The binder covers a mostly helical surface of a DUF2202 domain-containing protein from Methanothrix sp., where leucines, alanines and aromatic rings lie beside a patch of acidic side chains.

Target sequence: VKRLLDRYSLPDPRMGEGEFANETLQDLYNDLVAQGSVSVRDALMAGAAIEEIDILDLEEYMAQTDKEDILLVYANLLRGSENHLRAFANNLERQRVEYTPQYLSEEEYRSIMEA

Starting binder, a three-helix miniprotein of 72 residues: DEEDELEKLAAEQMRELRRLLKSILKRARENGSPEWVIKFLELMADKFEDKFDAEQLDDYVKEMEEAAEKEQ

All structures and outcomes here are predicted rather than measured. Each candidate makes changes to the binder and is compared with the parent, the best design so far.

## Candidate 1: L20->G

L20->G is expected to hurt. The helix 1 leucine rests against target N22 and Q26, and with glycine no reliable binding pose emerges. Glycine removes that packing surface and may also loosen the helix.

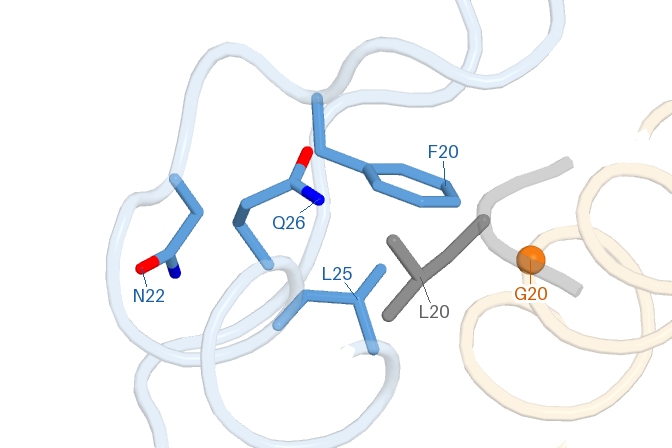
L20->G near target N22, L25 and Q26, with the old side chain gray, the new residue orange and the target blue. The close-ups each come from a single predicted structure, whose polar contacts are dashed; the discussion ignores those that don't recur across predictions.

## Candidate 2: Q13->E

Q13->E scores about level with the parent and is not kept. The helix 1 glutamine has no steady partner, whereas glutamate, in a shifted pose, meets target G18 and hydrogen-bonds to target Y61. It also approaches the negative target D57, and binder M44 and F48 lose some packing, so gains and costs may cancel.

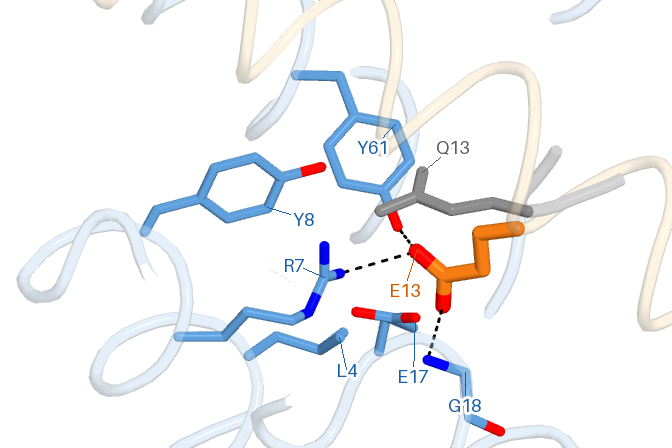
Q13->E near target G18 and Y61, with the parent overlaid on the new pose.

## Candidate 3: E3->K/L9->Q/L20->V/L57->Y

By the score, E3->K/L9->Q/L20->V/L57->Y is inferior. In the parent, E3 and L9 make no steady contact, L20 meets target N22 and Q26, and L57 meets target A87 and F88. The candidate cannot be placed confidently, and no single change can be blamed.

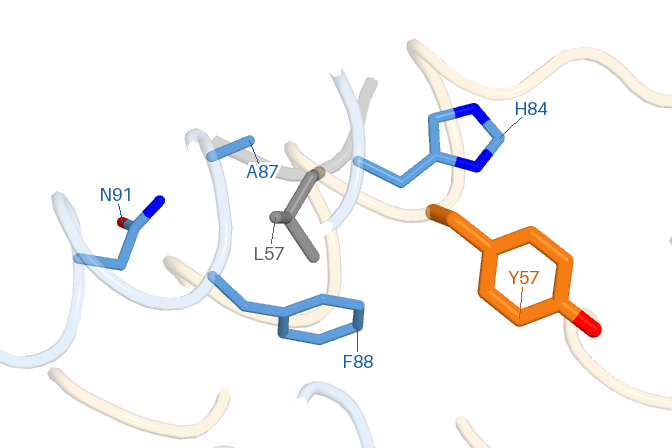
L57->Y, overlaid on the parent's pose, near target H84, A87 and F88.

## Candidate 4: E65->P

E65->P is expected to hurt. The glutamate hydrogen-bonds to target Q95, while the proline version has an uncertain pose. Proline cannot replace that bond and probably distorts helix 3.

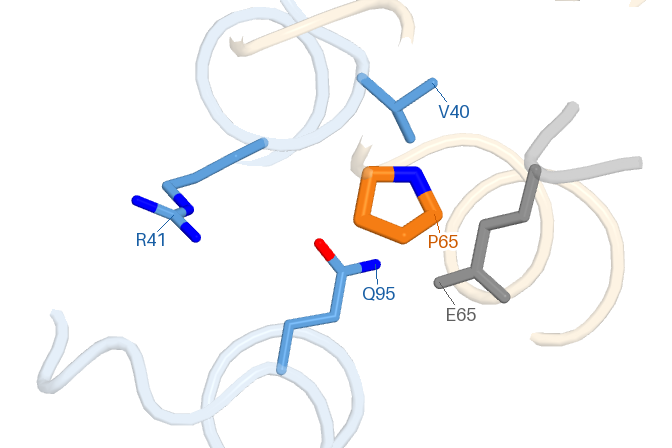
E65->P, overlaid on the parent's pose, near target V40, R41 and Q95.

## Candidate 5: D58->Q

D58->Q makes little difference to the score, so the parent stays. This helix 3 position loses its hydrogen bond to target N91 and its salt bridge with target R94. Either these matter little, or the shifted pose compensates, for instance by bringing binder L6 against target I70.

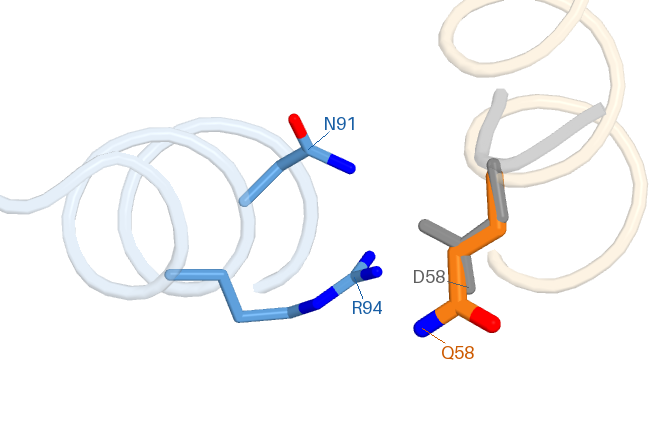
D58->Q beside target N91 and R94.

## Candidate 6: F48->V

With F48->V, the design is inferior by the score. The helix 2 ring lies against target A21, and valine leaves the pose unresolved. Valine may be too short to reach, and it is less suited to a helix.

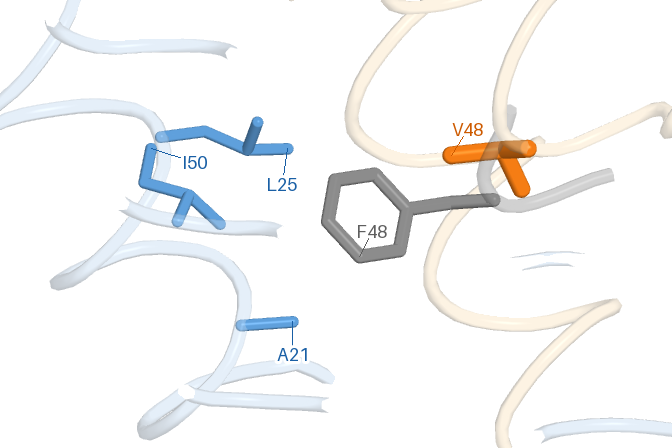
F48->V near target A21, L25 and I50.

## Candidate 7: D53->T

D53->T is expected to help greatly and gives the new parent. Both residues, in the loop between helices 2 and 3, only graze target H84, so local contacts do not explain the gain. The effect may be indirect: the pose shifts, bringing binder E3 against target K67 and binder M44 against target G47.

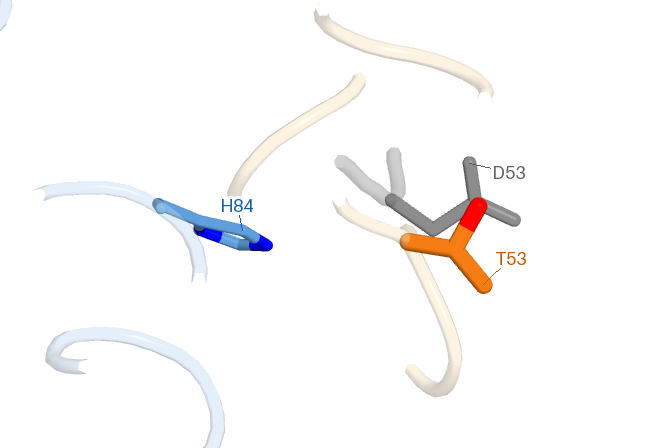
D53->T beside target H84.

## Candidate 8: L57->T

L57->T is far inferior by the score. The helix 3 leucine spans target H84, A87 and F88, while threonine keeps only H84, in a different pose. A small polar side chain probably covers this largely nonpolar patch poorly.

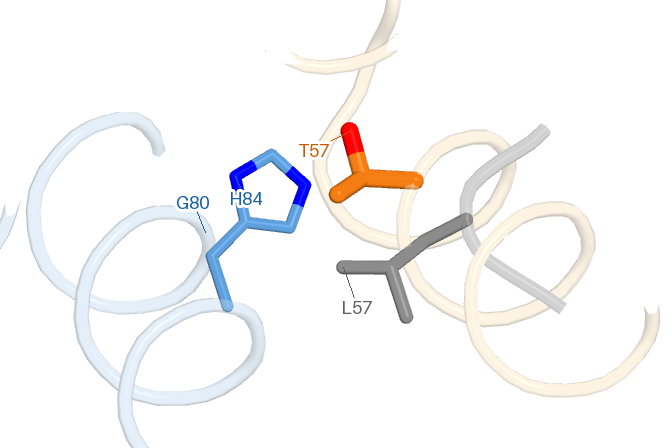
L57->T near target G80 and H84, with the parent overlaid on the new pose.

## Candidate 9: A10->R/A54->L/V61->A/E65->K

Together, A10->R/A54->L/V61->A/E65->K are expected to hurt badly. The parent's two alanines only brush the target, but its V61 sits against target L44 and N91, and its E65 hydrogen-bonds to target Q95. No dependable pose results. Disturbing those helix 3 contacts is a plausible cause, though the changes are not separated.

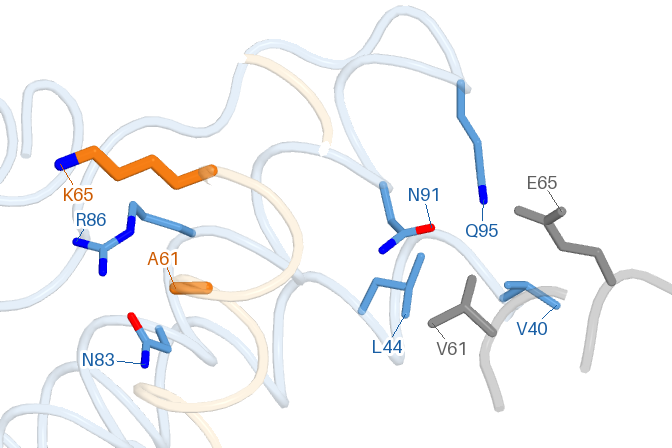
V61->A/E65->K, overlaid on the parent's pose, near target L44, N91 and Q95.

## Candidate 10: E7->I/Q13->G/L20->I/I24->V

E7->I/Q13->G/L20->I/I24->V is much inferior by the score. Binder E7 and Q13 skim the target, while L20 and I24 meet target N22 and Y29 respectively. The new pose is uncertain, perhaps because a glycine and added beta-branched residues jointly weaken helix 1.

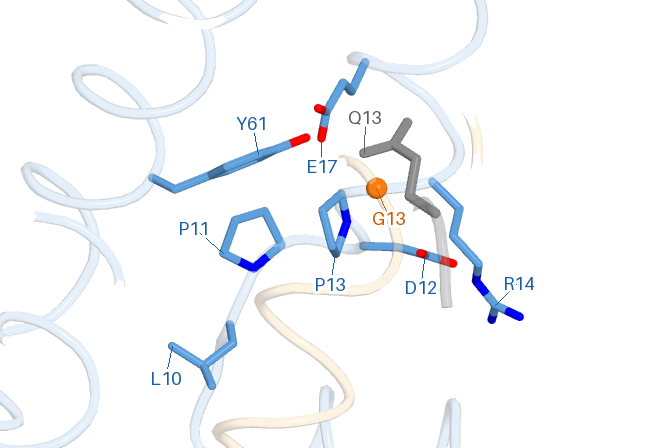
Q13->G near target P11, P13 and Y61.

## Candidate 11: S33->Q

S33->Q is expected to hurt considerably. In the loop after helix 1, serine and glutamine alike make only glancing contact with target Y29 and V33. The pose shifts, but the contacts leave the loss unexplained.

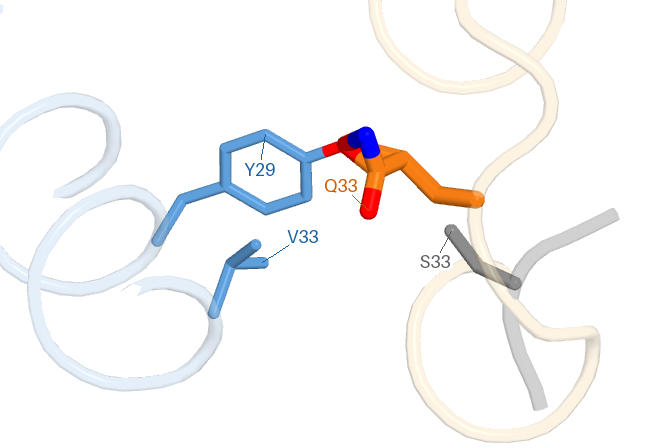
S33->Q beside target Y29 and V33.

## Candidate 12: W36->L

The score rates W36->L inferior. The helix 2 tryptophan covers target V38, S39, V40 and A43, but leucine reaches only the first two. The pose shifts, with binder E65 gaining target V40 and binder L57 losing target H84. The broad ring seems to suit this target loop better.

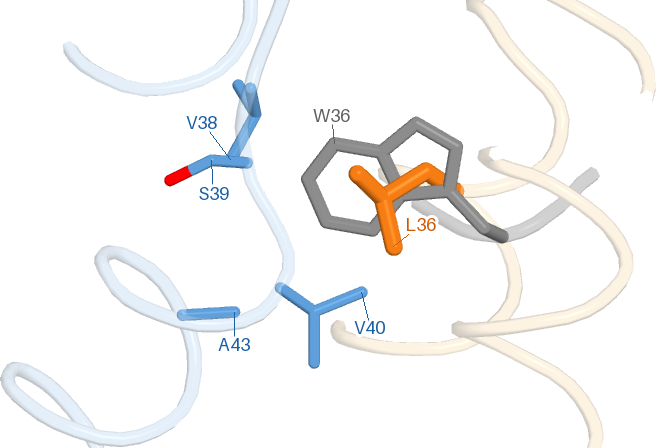
W36->L against target V38, S39, V40 and A43.

## Candidate 13: M44->Y

M44->Y is expected to hurt severely. The helix 2 methionine lies against target G47 and I50, and tyrosine yields no trustworthy pose. A rigid ring may be too bulky so close to the target's helix.

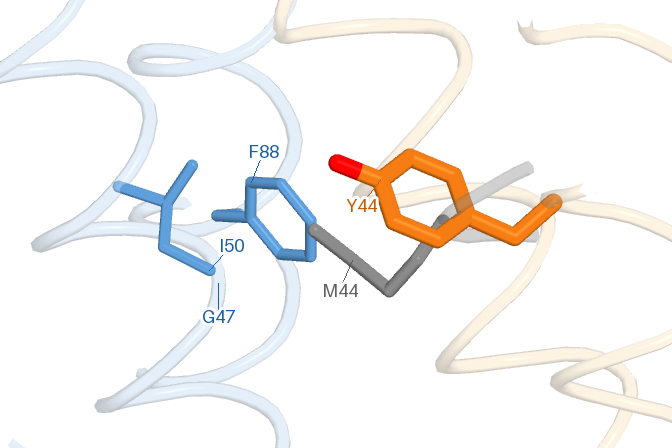
M44->Y, overlaid on the parent's pose, near target G47, I50 and F88.

## Candidate 14: F52->L

F52->L is far superior by the score and is carried forward. Either loop residue touches target H84 and hydrogen-bonds to it through the backbone; elsewhere, binder M44 loses target G47. Leucine may fit the loop more easily, but the contacts do not account for the gain.

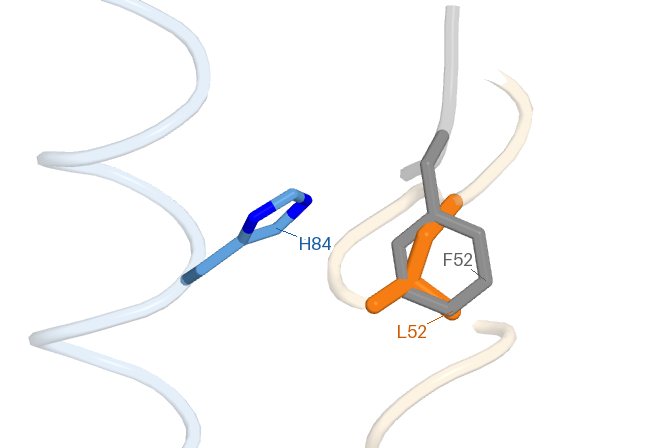
F52->L beside target H84.

## Candidate 15: V61->H

V61->H is expected to hurt greatly. Valine in helix 3 nestles against target L44 and N91, whereas the histidine version cannot be placed reliably. A larger, more polar ring probably fits poorly here.

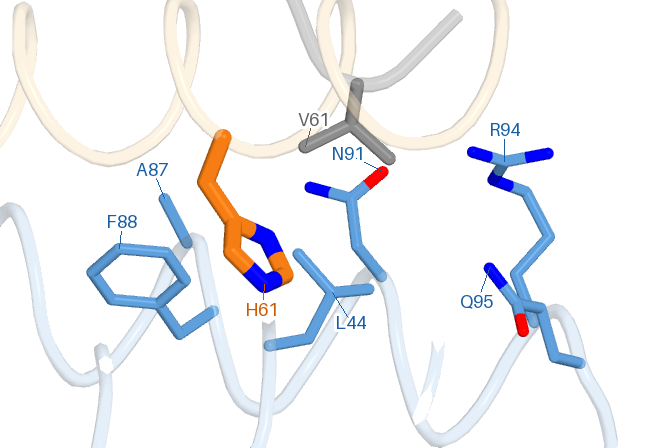
V61->H, overlaid on the parent's pose, near target L44, F88 and N91.

## Candidate 16: A10->V/A11->R/M14->R/M44->I

A10->V/A11->R/M14->R/M44->I is expected to help and is kept. In helix 1, V10 reaches target Y61 and Y74, where alanine has no steady contact. Position 14 trades a light touch on target E17 for a salt bridge with target D54, and position 11 still lacks a partner.

In helix 2, I44 only grazes target L25 and I50, which methionine packs against. Binder K47 gains packing with target I50 and D54 and a hydrogen bond to target S81, while binder F48 leaves target A21. Better charge pairing and added helix 1 packing may both contribute, but no change is isolated.

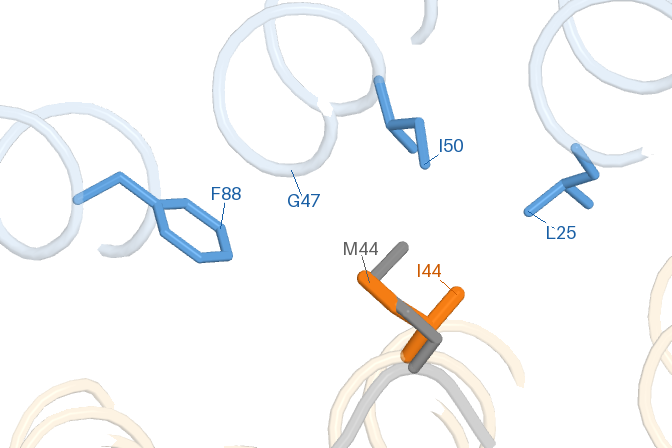
M44->I near target L25, G47, I50 and F88.

## What the target wants

Candidate 16 is the best design overall, far superior to the start by the score and with a confidently predicted interface. It carries A10->V/A11->R/M14->R/M44->I/F52->L/D53->T.

Final sequence: DEEDELEKLVREQRRELRRLLKSILKRARENGSPEWVIKFLELIADKFEDKLTAEQLDDYVKEMEEAAEKEQ

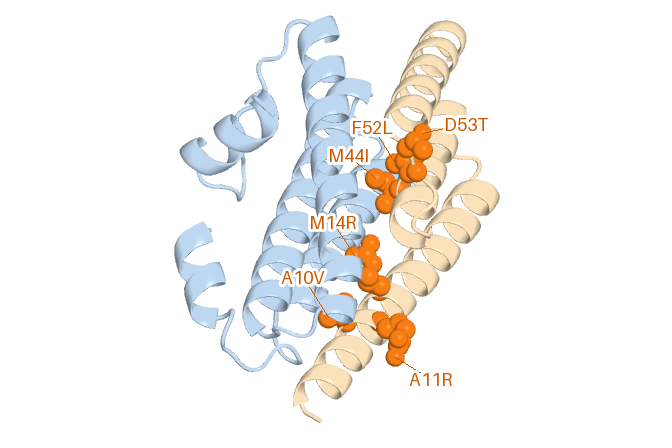
The final complex, with the target pale blue, the binder pale orange and side chains that differ from the start as orange spheres.

The predictions favor a broad nonpolar face on the binder: leucine at 20 against target N22, a large aromatic at 36 over target V38 to A43, phenylalanine at 48, leucine at 57 across target H84, A87 and F88, and compact valine at 61 beside target L44. Binder L17, L21, I24 and F40 extend this face in the model, though none is tested alone.

The target's acidic patch is met by positive side chains, with binder K47 pairing with target E51 and D54, and binder R14 with target D54. Their separate worth is unknown, while the salt bridge from binder D58 appears dispensable. The largest predicted gains come from leucine at 52 and threonine at 53, in the loop beside target H84.

The predictions argue against glycine at 20 or proline at 65 within the helices, smaller side chains at 36, 48 or 57, bulky rings at 44 or 61, and glutamine at 33.